Biochemist: How does a small helical binder grip a surface of loops where acidic side chains sit among exposed hydrophobic ones? That is the problem posed by this pentapeptide repeat-containing protein from the Bacteroidota/Chlorobiota group.

The target sequence is: MPYFQSETFERENYTSRFLDTGQYEECVFEQCDFAESDLSSVIFIDCRFSNCNLSLANIHSTAFQNVQFTNCKMLGLIFAECNDFGLSVSFDGCLLDNASFYKLKLKKTIFHRCQLHETDFAEADLAEADFRESDLKGAIFDRTNLQKADFRSASQFSINPELNRIAKAKFSFRSLPGLLYKYGISIEE

The starting binder, a 66-residue minibinder, is: SEDAEEEIQERMRQARKRMRELRRQKRELAEGGDNEEAPKAINKALEQVPEELRREIRKYLKARRR

Computed backbone of the complex, before any changes:
Amino acid sequence: MPYFQSETFERENYTSRFLDTGQYEECVFEQCDFAESDLSSVIFIDCRFSNCNLSLANIHSTAFQNVQFTNCKMLGLIFAECNDFGLSVSFDGCLLDNASFYKLKLKKTIFHRCQLHETDFAEADLAEADFRESDLKGAIFDRTNLQKADFRSASQFSINPELNRIAKAKFSFRSLPGLLYKYGISIEE
Amino acid sequence: SEDAEEEIQERMRQARKRMRELRRQKRELAEGGDNEEAPKAINKALEQVPEELRREIRKYLKARRR
């Protein structure tokens, strides 16, 4: 099985020729196109993806151990199917619309400045997760552990407090209506 | 067309709604007893919905590139 260490992959197009299955450690992927690519069973350790398109990539059994995504387009990416051994990811400036994190253990995971439209967080453990400056329009929180999670500058979320664990989670005054939409009340300035 | 995109988005919303309902049914049956066959039927449906959703997302992305 191929092993790659401390390599930089820049401006590569993997939409028809796929990245070799193997282990990538301390690798950097810059401006690479992985749209609809087969990344199944690839192992990423201490990797950074910057300005990449991973939308609809197949990540079945793909391992992400300490992987940072910056300014990536990751539409429809189903992390719920990844190899979750040692799972550790962070997202900064990413488009994660329609991605799934269903049932994943994601304590302290960072989602800074992300677009998370219709993203599936049902049954995930997101205790102490950071959603600052992220847009959560239509994001699904159902039986999700959000204890101590930071929503202070998050927007457009709708979280049913009766179905989710939100103890000690942080909210701004202006975003509090996001906890009340399930009751069908009218909120006016 | 914007009508085509809206129709795709509506199918995506319906797929997500169906998935949430199946998850709810699975939870209720697990709490209600030892009926293993009911969870199997629901599990099969739950495997199919993500693929349906992925197909609709693909159509949505292609429509927006125009």
């Amino acid at each position: 099985m191929p092993y790659f260490q401390s390599e930089t992959f820049e401006r590569e197009n993997y939409t028809s020729r796929f990245l070799d299955t193997g282990q990538y450690e301390e690798c950097v992927f810059e401006q690479c196109d992985f749209a609809e690519s087969d990344l199944s069973s690839v192992i990423f350790i201490d990797c950074r993806f910057s300005n990449c398109n991973l939308s609809l990539a197949n990540i079945h059994s793909t391992a992400f151990q300490n992987v940072q995504f910056t300014n990536c387009k990751m539409l429809g990416l189903i992390f719920a199917e990844c190899n979750d051994f040692g799972l550790s990811v962070s997202f900064d400036g990413c488009l994660l619309d329609n991605a799934s994190f269903y049932k994943l253990k994601l304590k302290k995971t960072i989602f800074h400045r992300c677009q998370l439209h219709e993203t599936d967080f049902a049954e995930a453990d997101l205790a102490e997760a950071d959603f600052r400056e992220s847009d959560l329009k239509g994001a699904i929180f159902d039986r999700t552990n959000l204890q101590k999670a930071d929503f202070r500058s998050a927007s457009q979320f709708s979280i049913n407090p009766e179905l989710n664990r939100i103890a000690k989670a942080k909210f701004s005054f202006r975003s509090l209506p996001g906890l009340l939409y399930k009751y069908g009340i009218s909120i006016e300035e | 067309s914007e009508d085509a995109e809206e129709e795709i988005q509506e199918r995506m919303r319906q797929a997500r709604k169906r998935m949430r309902e199946l998850r709810r049914q699975k939870r209720e049956l697990a709490e209600g007893g030892d009926n293993e066959e009911a969870p199997k039927a629901i599990n099969k449906a739950l495997e199919q919905v993500p693929e349906e959703l992925r197909r609709e997302i693909r159509k949505y992305l292609k429509a927006r590139r125009r």

Structural biologist: Every structure and outcome here is a computed prediction, with no laboratory measurement behind it. Initially, helix 1 of the binder offers arginines to the target's E118, D120, E123 and D142. Helix 2 covers the target's L56 and reaches its E36 and E81. Each trial is compared with the incumbent, the best design so far.

Biochemist: The first trial is R54->Q, on helix 2, where the arginine forms a salt bridge with the target's E81. What happens?

Structural biologist: It is predicted to be strongly deleterious, and the binder has no reliable placement. Glutamine is shorter and uncharged, so this particular design may depend on arginine to steady helix 2.

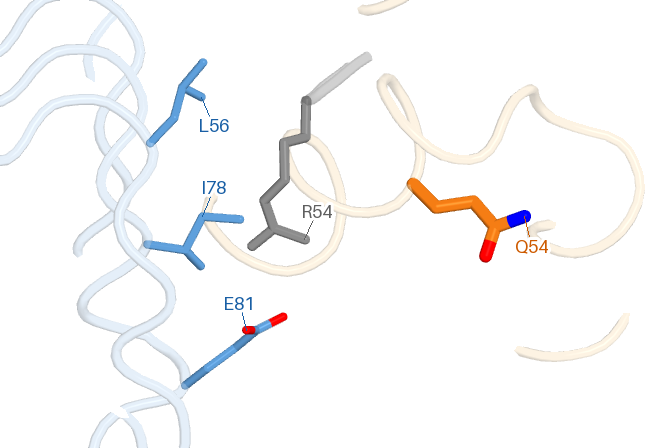
R54->Q overlaid on the earlier pose near target L56, I78 and E81, with the old side chain gray, the new one orange and target residues blue. The close-ups each come from a single predicted structure, whose polar contacts are dashed; the description keeps to bonds found in a majority of the models.

Biochemist: And I57->E? That helix 2 isoleucine rests against the target's L56 and N98.

Structural biologist: The prediction is deleterious, again without a trustworthy binding mode. Burying a carboxylate beside a leucine is probably costly, especially on an already acidic surface.

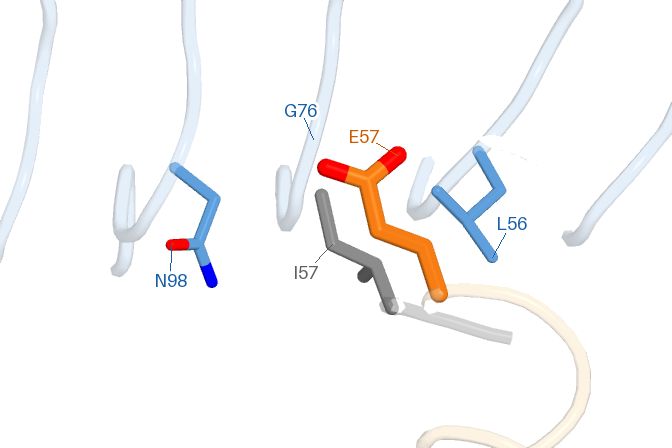
I57->E beside target L56, G76 and N98.

Biochemist: On helix 1, R20 only grazes the target's I140. What about R20->V?

Structural biologist: That edit is predicted to be beneficial, and the variant becomes the incumbent. Valine settles against I140, although the binder's R58 loses touch with target L56. A compact hydrocarbon likely suits an exposed isoleucine better than a long, charged chain does.

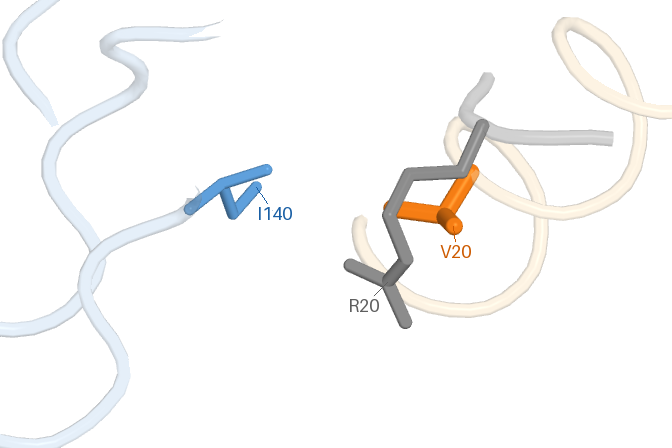
R20->V beside target I140.

Biochemist: Next come M19->K, I57->V and L61->I together. On helix 1, M19 brushes target D120 and I140. On helix 2, I57 touches target L56 and N98, and L61 touches L56 and L75.

Structural biologist: The set is predicted to be strongly deleterious. K19 pairs with D120, V57 keeps both partners, I61 keeps only L75, and the binder's R58 regains L56. These contacts do not explain so large a drop, and no single edit can be blamed.

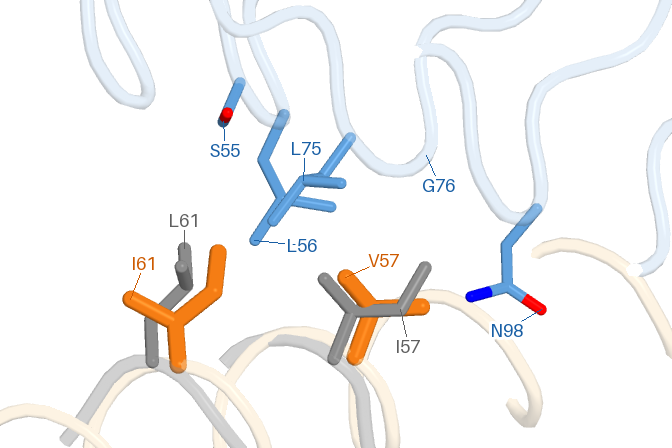
I57->V and L61->I near target L56, L75 and N98.

Biochemist: How does R54->Q fare with V20 in place? The arginine now lies against target L56.

Structural biologist: Once more it is predicted to be strongly deleterious, with no dependable pose. This incumbent lacks the bridge to target E81, so losing that pair cannot be the whole explanation.

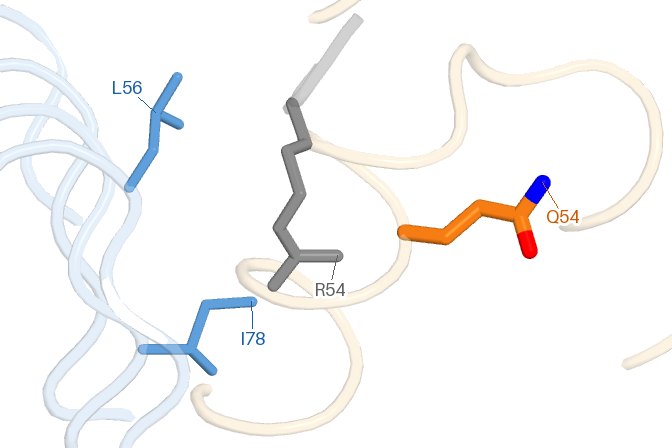
R54->Q overlaid on the earlier pose near target L56 and I78.

Biochemist: Consider R23->M, R54->K and I57->R. R23, on helix 1, lies against target Y102 and bridges to D120. R54 touches target L56, and I57 touches L56 and N98.

Structural biologist: Together they are predicted to be strongly deleterious, and the binder's position becomes uncertain. Removing a salt bridge or putting a charge into hydrophobic packing could each contribute, but the trial cannot separate the edits.

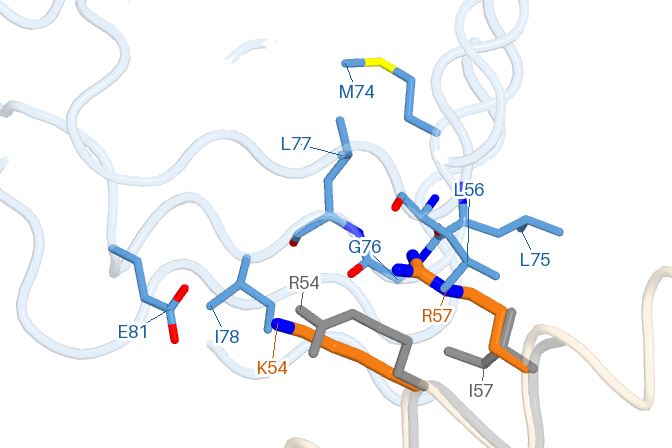
I57->R and R54->K overlaid on the earlier pose near target L56, L75, I78 and E81.

Biochemist: What does I57->V do alone, at that contact with target L56 and N98?

Structural biologist: It is predicted to be neutral, so the incumbent stays. Valine keeps both partners and adds target L75, while the binder's R58 regains L56. Another branched hydrophobic residue apparently serves about as well in this setting.

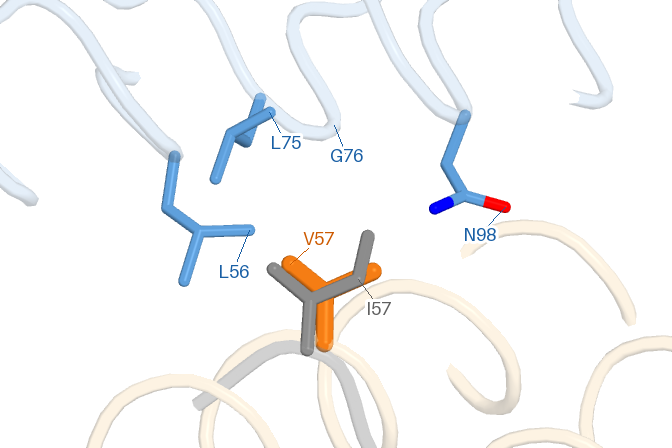
I57->V among target L56, L75, G76 and N98.

Biochemist: Then M12->S with I57->Y? M12, on helix 1, skims target N98, and I57 still sits on L56 and N98.

Structural biologist: This pair is predicted to be strongly deleterious. S12 makes no lasting contact, and Y57 meets target L75, D97 and N98 but leaves L56. The ring may be too bulky for that spot, though the serine could share the blame.

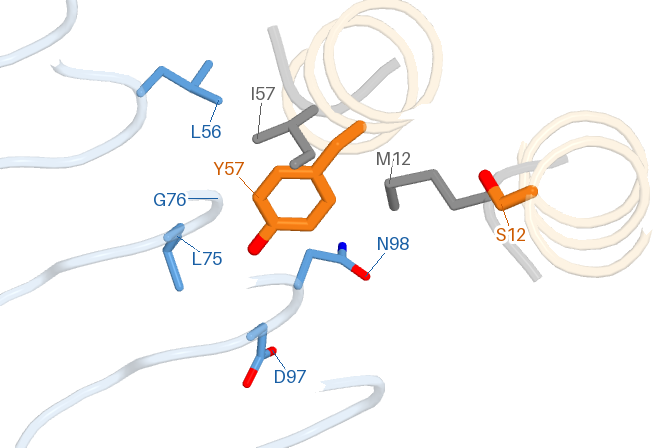
I57->Y and M12->S with target L56, L75, D97 and N98.

Biochemist: What about R23->H with R58->Q? R23 contacts target Y102 and D120, while R58, on helix 2, lies along target E36 and forms a salt bridge with it.

Structural biologist: The predicted effect is strongly deleterious, with no convincing placement. Each helix gives up a positive charge that faced a carboxylate. That is a plausible cause, but their separate shares are unknown.

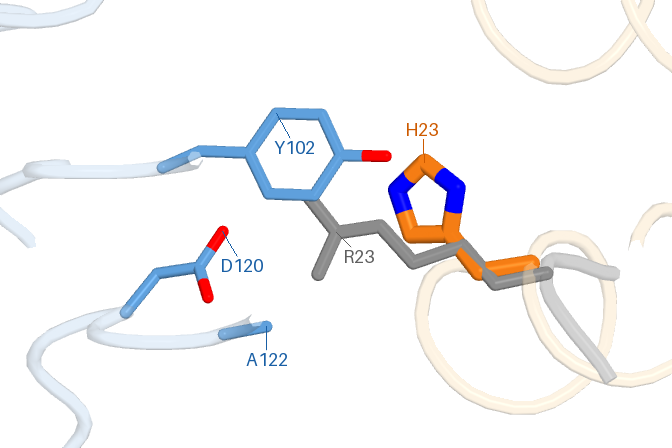
R23->H overlaid on the earlier pose near target Y102, D120 and A122.

Biochemist: Take R16->Y and V20->L, both on helix 1. R16 touches target N98 and E118, hydrogen bonding to N98 and the E118 backbone. V20 sits on target I140.

Structural biologist: They are predicted to be deleterious. Y16 preserves those interactions and adds I140, which L20 also touches. The contacts offer no clear reason, though two bulky groups might crowd one isoleucine.

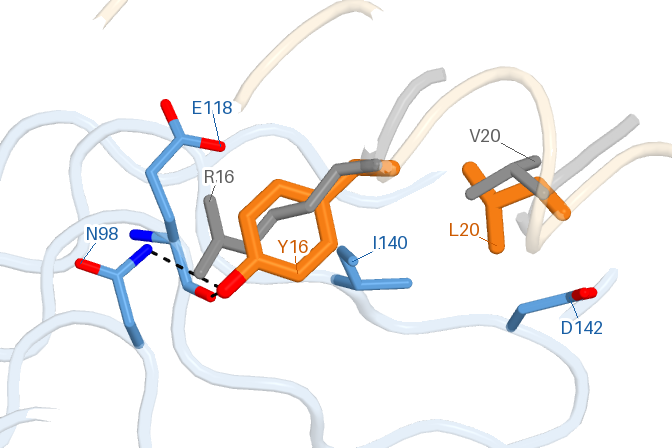
R16->Y and V20->L near target N98, E118 and I140.

Biochemist: And R13->H with R16->N? R13, a turn earlier on helix 1, has only a glancing contact with target E118, while R16 engages N98 and E118 as before.

Structural biologist: This combination is predicted to be beneficial and becomes the incumbent. H13 rests on E118 and hydrogen bonds to it, while N16 also bonds to E118 and touches I140. The binder's Y60 picks up target L75 as L61 lets it go. Shorter polar side chains may fit more snugly here, but the credit belongs to the pair.

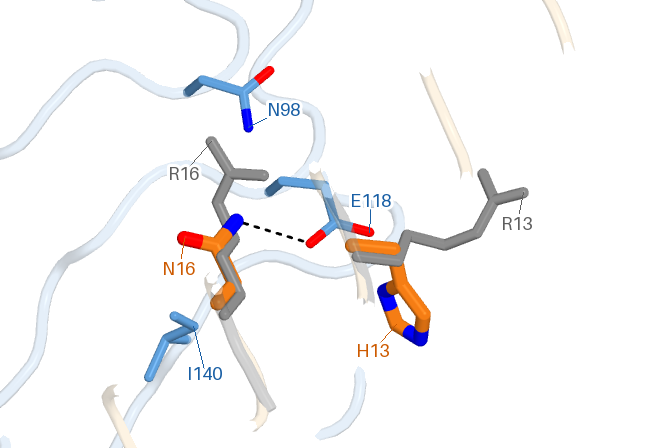
R16->N and R13->H near target N98, E118 and I140.

Biochemist: Now M19->K, R54->Q and L61->I. M19 still brushes target D120 and I140. R54 now bridges to target E36, lies against L56 and hydrogen bonds to its backbone. L61 also touches L56.

Structural biologist: The three are predicted to be beneficial, and all carry forward into a new incumbent. K19 forms a salt bridge with D120, Q54 stays on L56, and I61 takes over target L75 from the binder's Y60. Each edit has appeared in a losing variant, so context evidently matters. Perhaps the remodelled helix 1 makes R54 dispensable, but nothing isolates the cause.

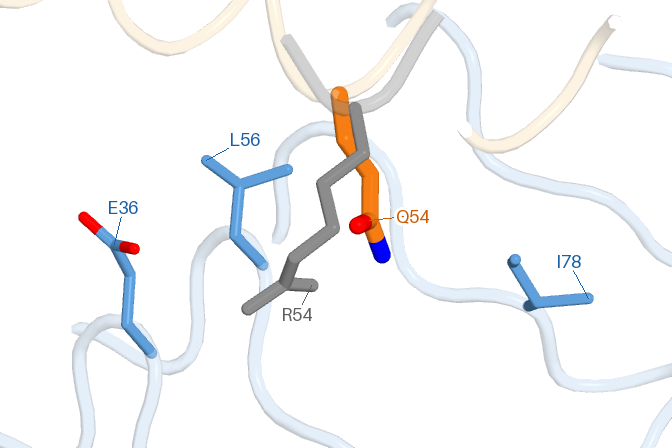
R54->Q near target E36, L56 and I78.

Biochemist: How about R23->Y with I57->V? R23 still has target Y102 and D120, and I57 now touches target L56, L75 and N98.

Structural biologist: The outcome is predicted to be strongly deleterious. Y23 spreads over target Y102, D120, A122, I140 and D142, but a hydrogen bond to D120 replaces the salt bridge. V57 loses L75, and the binder's H13 and N16 lose their packing on target E118 and I140, respectively. The ring's wider reach apparently does not repay those losses.

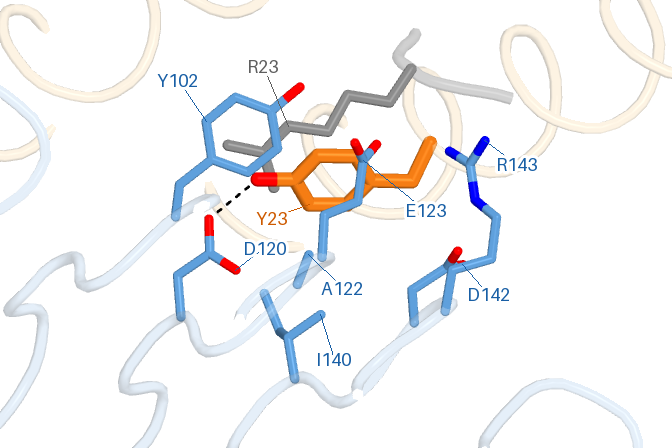
R23->Y near target Y102, D120, A122, I140 and D142.

Biochemist: Suppose R23->Y and I57->V, starting from those same contacts, come with V49->A. That helix 2 valine has no consistent target partner.

Structural biologist: This too is predicted to be strongly deleterious, and the pose is now unreliable. Alanine might loosen the binder's own packing, but the other two edits already fare badly without it.

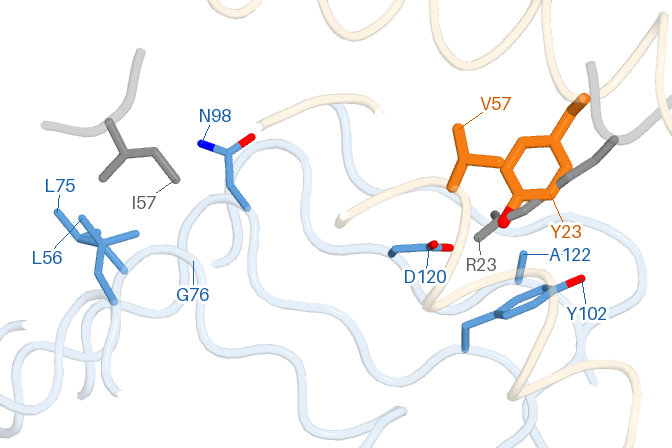
I57->V and R23->Y overlaid on the earlier pose near target L56, L75, N98, Y102 and D120.

Biochemist: And R23->Y alone, replacing the arginine that meets target Y102 and D120?

Structural biologist: By itself it is predicted to be deleterious, though less so than with I57->V. Tyrosine makes the same broad contacts and hydrogen bond, and the binder's H13 and N16 slip as before. The binder's K26 gains a hydrogen bond to Y102, yet the charge pair with D120 probably matters more. The comparison also suggests that V57, neutral earlier, carries a cost here.

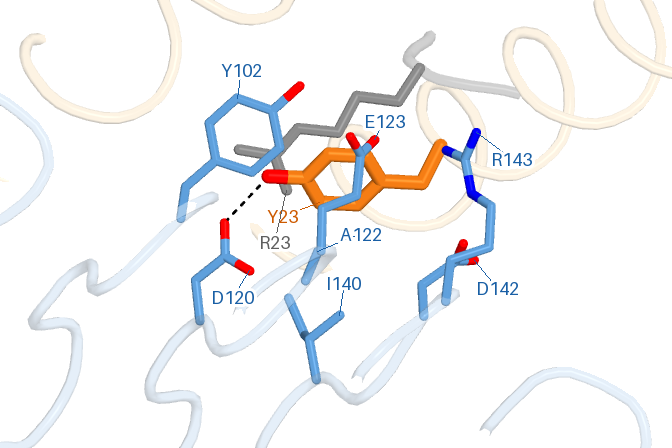
R23->Y among target Y102, D120, A122, I140 and D142.

Biochemist: Which design comes out best overall?

Structural biologist: The one carrying R13->H, R16->N, M19->K, R20->V, R54->Q and L61->I. It is predicted to be far better than the start, with a confidently modelled interface.

Its sequence is: SEDAEEEIQERMHQANKRKVELRRQKRELAEGGDNEEAPKAINKALEQVPEELQREIRKYIKARRR

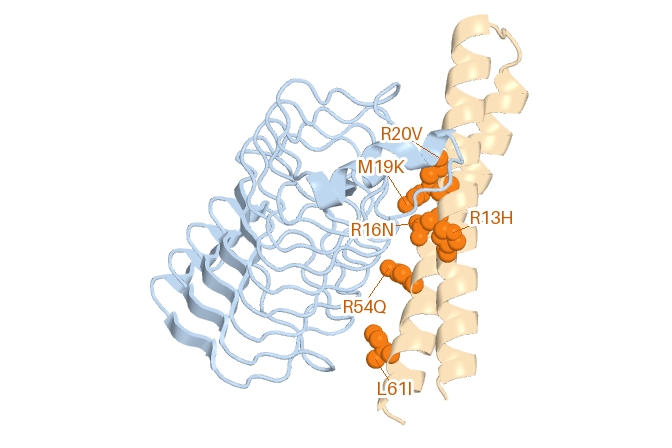
The final complex, with the target pale blue, the binder pale orange and side chains that differ from the start as orange spheres.

Biochemist: So what does this target want from a binder?

Structural biologist: The predictions favor positive charges matched to particular carboxylates, with compact side chains between them. On helix 1, K19 and R23 pair with target D120, and R23 also lies on Y102. R27 bridges to target D142, despite the like charge of R143 nearby. Short polar H13 and N16 hydrogen bond to target E118 and N98, respectively, and V20 covers I140.

On helix 2, the predictions favor branched hydrophobic residues: I57 against target L56, L75 and N98, and I61 against L75. R58 pairs with target E36. Q54 rests on L56, but glutamine there is favored only alongside the other final edits.

They disfavor a charge or a large ring at binder position 57, replacing R23, and combining tyrosine at 16 with leucine at 20. Some of that evidence comes only from grouped edits, and extra contacts alone do not ensure a better predicted design.